The target is a response regulator receiver domain-containing protein from Chitinophaga.

Target sequence: MKPKILLIIDDDPDDREFFCEALKEVDESAICYACKSGMDAIDMLTSAQLPVPDFIFLDLNMPVLSGKQCLQALKKIRKLEQTHIIIYTTSKLTDDFSETINMGAMHFMTKPTRLSELRDALANVLAENWTLVR

Starting binder sequence: SLSIKERVRAYLRYLLRLVKDMDDEEIDELFKKVPVDEDPLSAEVMDALSKEAGLTEEQKKTVENGLRNRYGRLKKEQ

Backbone model:
């Protein structure tokens, strides 16, 4: 089986570490890349410094280039057309869900505070078990 | 391994849970009444789904866009 490639875009280093730790426990073969800003991620993806991810987890609350602006830019990158973009944020606003889905996000996920919750959510998303995703 | 139809149906359930806050029992009853397996992106199926689930026009648009973004590409890959 081909290893899954995931990218997290989040300005909080603790959230980036927490995410990659959870991913390793769910799928040891998965490759986790992390970018501290949307601009950094866009630069590295467009210059081929990162492989094309299967999944991008994108925080909405970032300084300078907002997560929504980043989502908009990512959707214009042709090599990412098969990439699933998942919003991964502390926001619970209904408008953020509708707006980001309408912009092309696949899933809207509120950041769990417990590692077990993040592991379960990741396992379901990676397996595309949408009946179990909450 | 799920078929394309099964994957679309599962993702539609996810959208309905988040867009309309429907529980799985309500969605199961909805799916008995609306033939989502025929072509869930057709105007006829989406109109019926919207009426039976009581979706607003904005909610209907979000469900349509979510489905189109997720599974429109899967049909093109065949």

All structures and binding outcomes here come from computational prediction, not from measurement.

The first design makes the edit R70Y in the binder's helix 4, and is likely to bind better than the starting sequence. R70 lies against target M106 and forms a salt bridge with target E128. Tyrosine keeps the M106 contact and both packs against and hydrogen-bonds to target W130, while binder R7 takes over the salt bridge. The ring probably suits this methionine and tryptophan surface better. This design becomes the reference, the best so far, on which further edits are made.

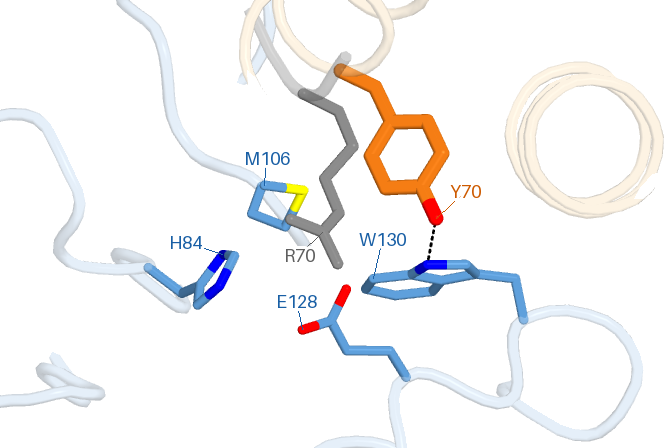
R70Y near target M106, E128 and W130, with the old side chain gray, the new one orange and target residues blue. The close-ups each come from a single predicted structure, whose polar contacts are dashed; the description keeps to bonds found in a majority of the models.

K76R, also in helix 4, is expected to leave the complex about as stable as the reference. Lysine only grazes target E81 and Q82, whereas arginine rests against both and hydrogen-bonds to the E81 backbone. The added contacts bring no clear benefit, so K76 stays.

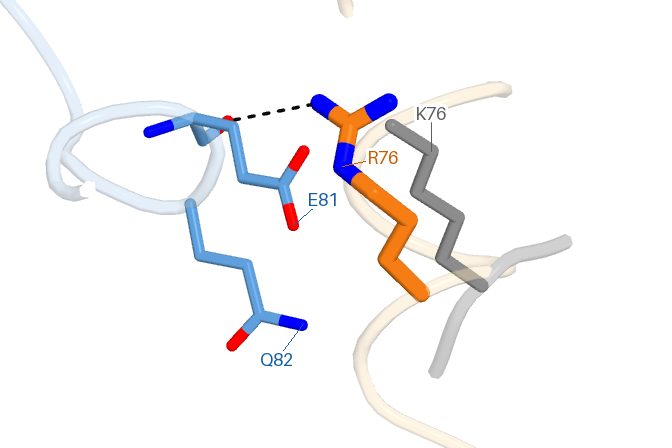
K76R beside target E81 and Q82.

The design with E77D is predicted to be comparable to the reference. Binder E77 sits close to the like charge of target E128. The shorter aspartate withdraws from it and just brushes target Q82, perhaps easing repulsion but offering little else. The edit is not kept.

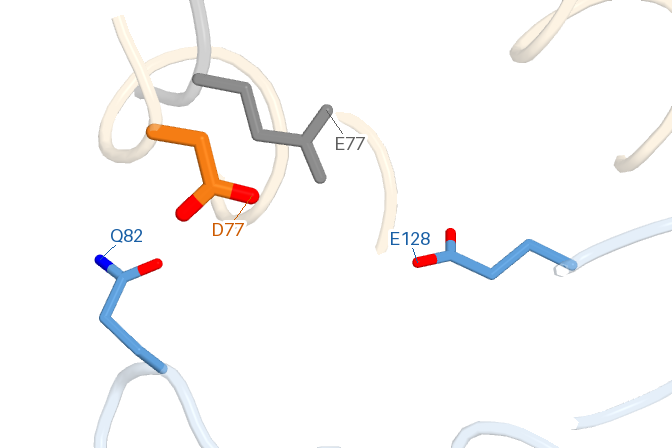
E77D with target Q82 and E128.

R73P, in helix 4, is likely neutral for binding. Arginine hydrogen-bonds to the backbone of target E81 and T83 and touches M106, but lies near the positive target K75. Proline gives up all of this, hardly reaching E81 and Q82, while binder N69 gains contacts with target I101 and G104. Losses and gains may cancel, and the reference stands.

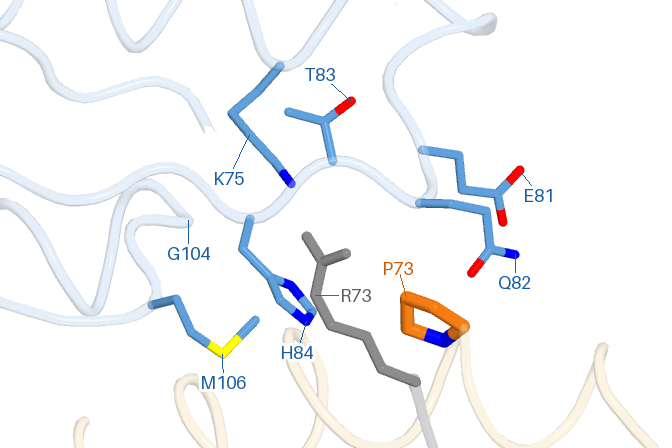
R73P among target K75, E81, Q82 and T83.

R73I is expected to strengthen the complex greatly. Isoleucine also sheds arginine's hydrogen bonds and its repulsion with target K75, but unlike proline it packs against target Q82 and H84. Binder N69 now hydrogen-bonds to K75 and rests on target G104, and binder Y70 hydrogen-bonds to target E128. Relief from repulsion together with a snug nonpolar fit probably explains the gain. The reference now carries R70Y and R73I.

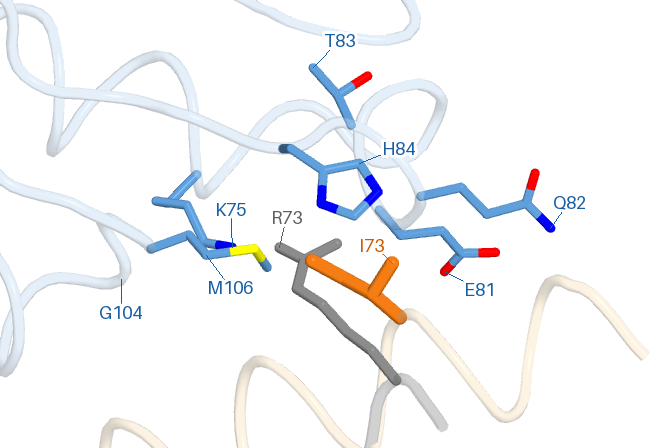
R73I among target K75, Q82, H84 and M106.

The design with Y11A, in helix 1, is predicted to bind far more weakly than the reference. Y11 packs against target M106 and W130 and hydrogen-bonds to the M106 backbone. Alanine has neither ring nor hydroxyl, and the prediction yields no reliable placement, so its contacts cannot be read. Y11 is retained.

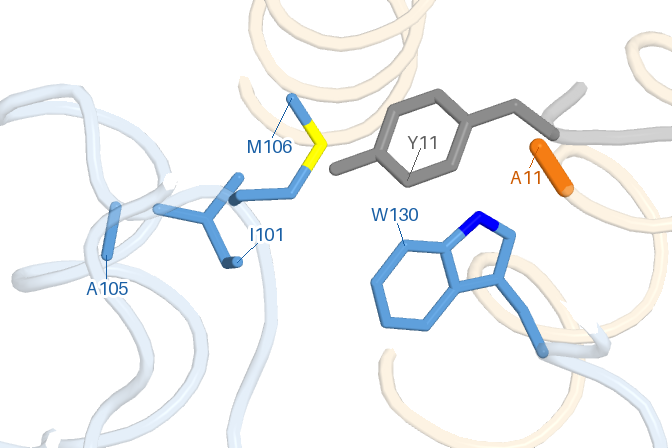
Y11A near target M106 and W130.

Y14F, one helical turn along, is likely to be very detrimental. Phenylalanine preserves the packing on target H107, W130 and V133, but cannot hydrogen-bond to H107 or the backbone of target F108, contacts that tyrosine makes in the starting complex. The hydroxyl therefore appears important, and Y14 stays.

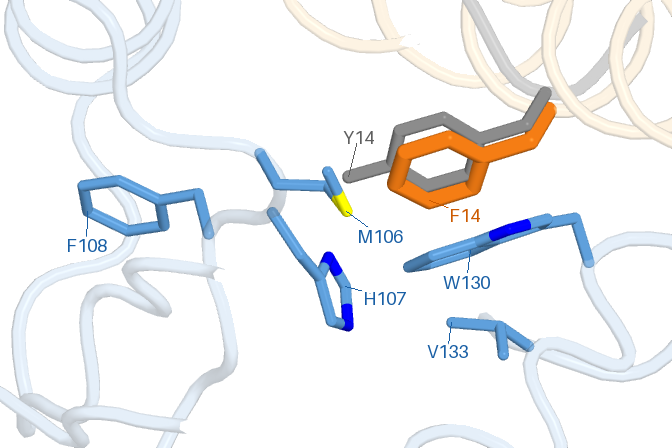
Y14F among target H107, F108, W130 and V133.

R17F, in helix 1, is expected to weaken the complex greatly. Arginine hydrogen-bonds to the backbone of target T131 and lies along T131 and R134, despite sharing the latter's charge. Phenylalanine keeps only the R134 packing. The backbone bond seems to be worth more than the repulsion costs, so R17 stays.

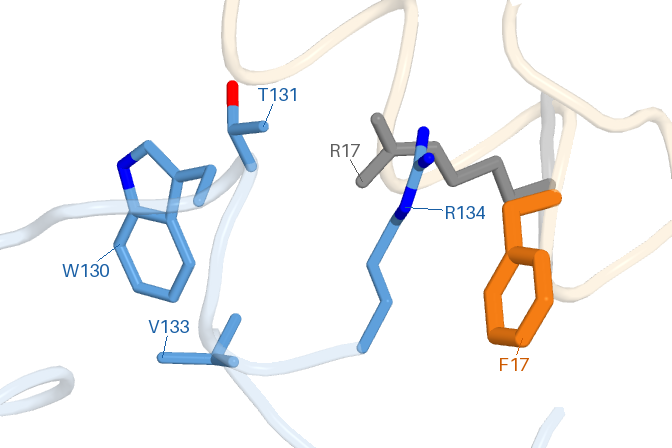
R17F beside target T131 and R134.

The design with I73V is predicted to be a weaker binder than the reference. Valine, one carbon smaller, still touches target H84 but exchanges Q82 for M106, and binder R17 loses its packing on target R134. Isoleucine's extra reach toward Q82 may matter, and it is kept.

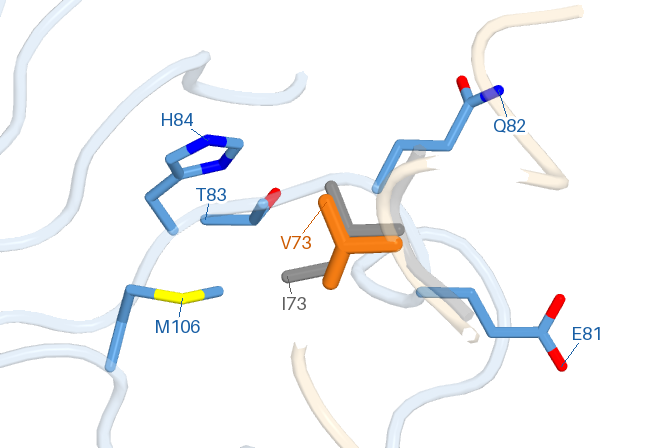
I73V near target Q82, H84 and M106.

L18F, in helix 1, is likely neutral relative to the reference. Leucine packs against target F97, and phenylalanine does the same while also reaching target R134. This spot seems to accept either hydrophobic side chain without rewarding the larger one. L18 remains.

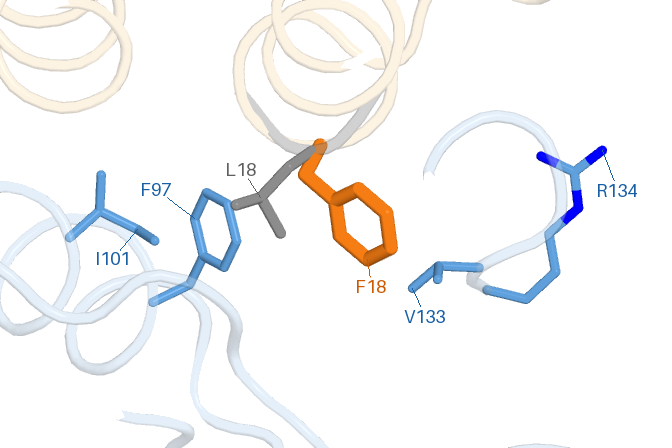
L18F near target F97 and R134.

Y11F is expected to weaken the complex. The ring still lies against target M106 and W130, but the hydrogen bond to the M106 backbone goes with the hydroxyl. The penalty is smaller than with alanine, suggesting that ring and hydroxyl each contribute. The edit is dropped.

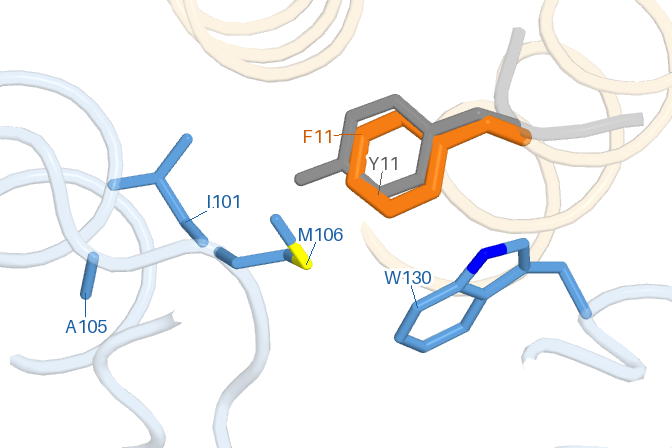
Y11F against target M106 and W130.

The design with E77D, this time on the reference containing I73, is predicted to bind more weakly. As before, aspartate moves away from target E128 and only skims Q82. These contacts do not explain why a formerly neutral edit now costs something, but an edit's effect can depend on the surrounding sequence. It is again set aside.

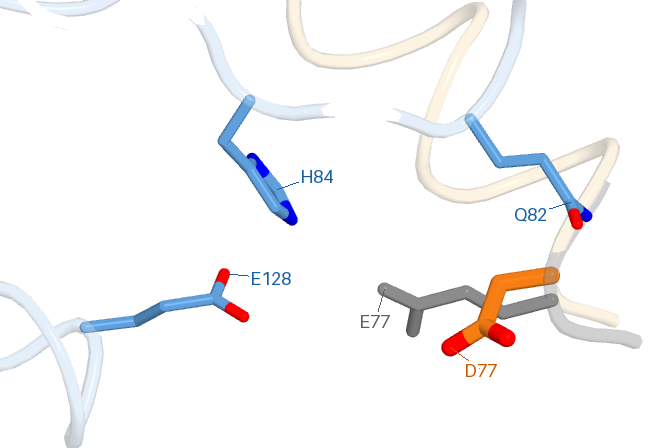
E77D with target Q82, H84 and E128.

I73F is likely detrimental to binding. Phenylalanine keeps the contacts with target Q82 and H84 and adds M106, yet binder N69 loses its hydrogen bond to target K75, and binder R17 its packing on target R134. The bulkier ring may shift how the binder sits. With valine also predicted to be worse, isoleucine looks like the best-fitting size.

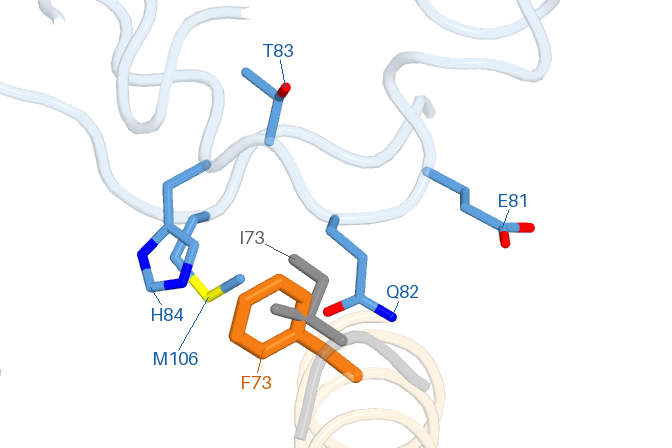
I73F near target Q82, H84 and M106.

Y14H is expected to weaken the complex. Like tyrosine, histidine packs on target H107, W130 and V133 and hydrogen-bonds to H107. It makes no bond to the target F108 backbone, however, and binder Y70 loses its packing on W130. Keeping a polar contact may be why it fares less badly than phenylalanine. Y14 is retained.

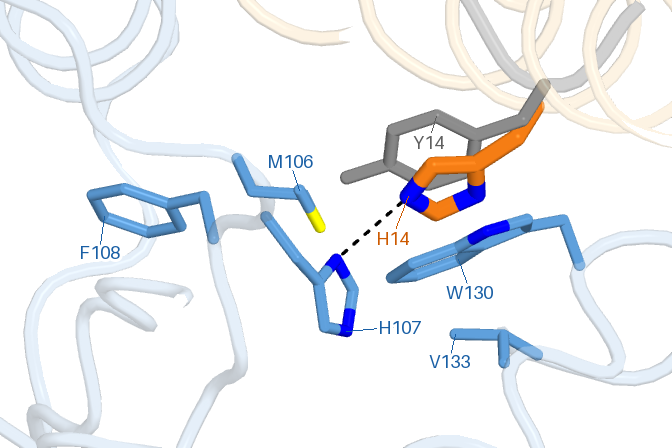
Y14H among target H107, F108, W130 and V133.

The design with Y70R, which restores the starting residue, is predicted to bind far more weakly than the reference. Arginine touches target M106 and regains the salt bridge with E128, but loses all contact with W130, and binder T62 comes away from target S98. The charge pair apparently cannot replace tyrosine's packing and hydrogen bonds, so Y70 stays.

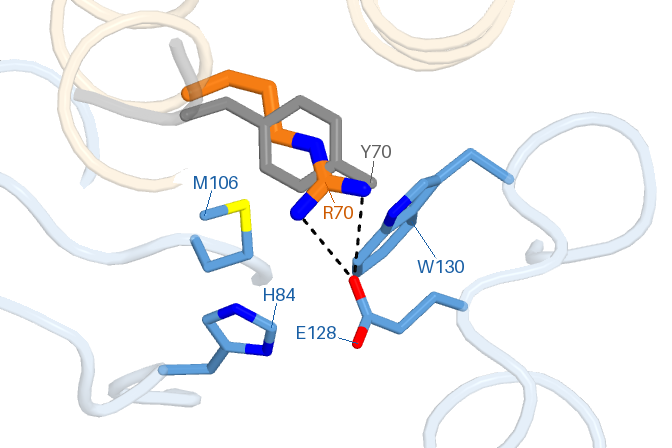
Y70R near target M106, E128 and W130.

R17E is likely to be very detrimental. A negative charge might seem a good match for target R134, but glutamate makes only a backbone hydrogen bond there, and it is binder D21 that gains the salt bridge. The bond to the target T131 backbone disappears, as does binder Y14's packing on target V133. Like phenylalanine, glutamate cannot donate a side-chain hydrogen bond to a backbone carbonyl, which may explain both results. R17 is kept.

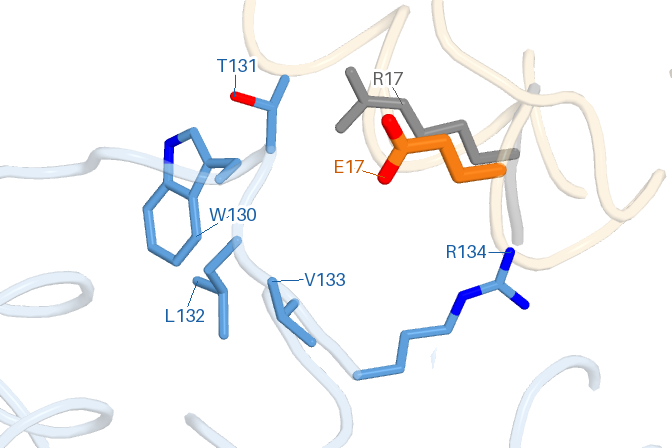
R17E beside target T131, V133 and R134.

Y11V is expected to weaken the complex greatly. As with alanine, the model is too uncertain to assign contacts. Valine is hydrophobic, but presumably too short to replace a ring spanning target M106 and W130, and it has no hydroxyl for the M106 backbone. The reference is unchanged.

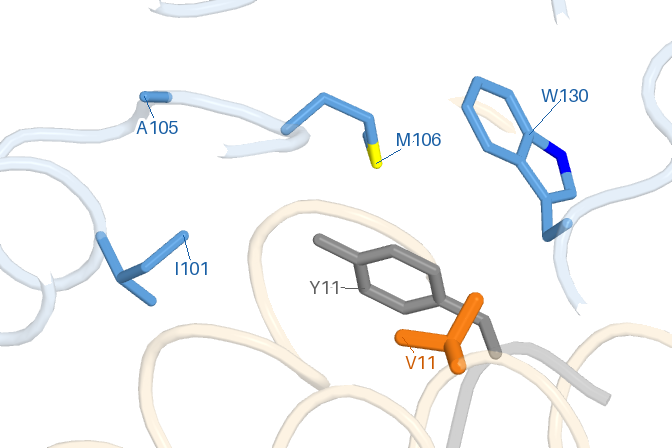
Y11V near target M106 and W130.

The design with E77K is predicted to be a stronger binder than the reference. Reversing the charge turns the repulsion with target E128 into a salt bridge, and lysine also packs on target Q82 and hydrogen-bonds to H84. Binder R7 gives up its own bridge to E128, while binder Y70 gains packing on H84. Length and positive charge, both lacking in aspartate, probably help. E77K joins the reference.

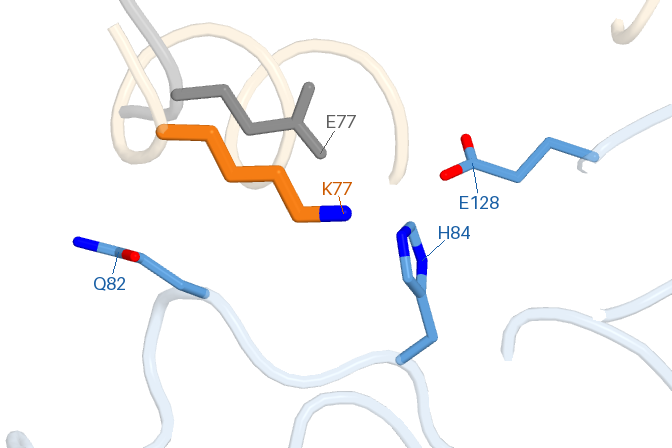
E77K with target Q82, H84 and E128.

Y70H is likely to be very detrimental relative to this new reference. Histidine still packs on target M106 and W130, but loses the H84 contact and the hydrogen bonds to E128 and W130. Binder Y14 bonds to the target F108 backbone, while binder R17 loses its packing on target R134. A smaller ring seems unable to span the site, so Y70 is kept.

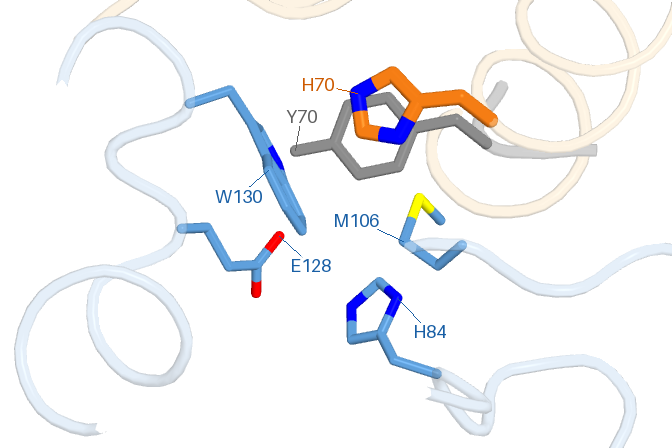
Y70H among target H84, M106, E128 and W130.

The best design overall carries R70Y, R73I and E77K. It is predicted to bind far better than the starting design, with a confidently modelled interface.

Final binder sequence: SLSIKERVRAYLRYLLRLVKDMDDEEIDELFKKVPVDEDPLSAEVMDALSKEAGLTEEQKKTVENGLRNYYGILKKKQ

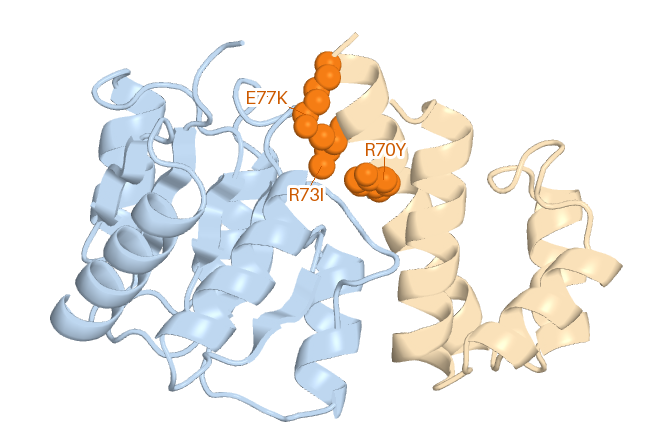
The whole final complex, with the target pale blue, the binder pale orange and the side chains that differ from the start as orange spheres.

Against this target, the predictions favor tyrosines at binder positions 11, 14 and 70, surrounding target W130. Each combines packing with hydrogen bonding: Y11 to the target's M106 backbone, Y14 to H107, and Y70 to E128 and W130. They also favor arginine at 17 to bond with the target backbone around T131, a medium-sized nonpolar isoleucine at 73 against target Q82 and H84, and lysine at 77 opposite target E128.

Binder position 18 accepts leucine or phenylalanine against target F97, and position 76 accepts lysine or arginine. Binder V19, T62, N65 and N69 also contact the target, but are never edited, so their preferences are unknown.

The predictions argue against removing the hydroxyl at 11 or 14, shrinking any of the three tyrosines, and replacing R17 with an aromatic or acidic residue. They likewise disfavor arginine at 70 or 73, a smaller or bulkier side chain than isoleucine at 73, and an acid at 77 facing target E128.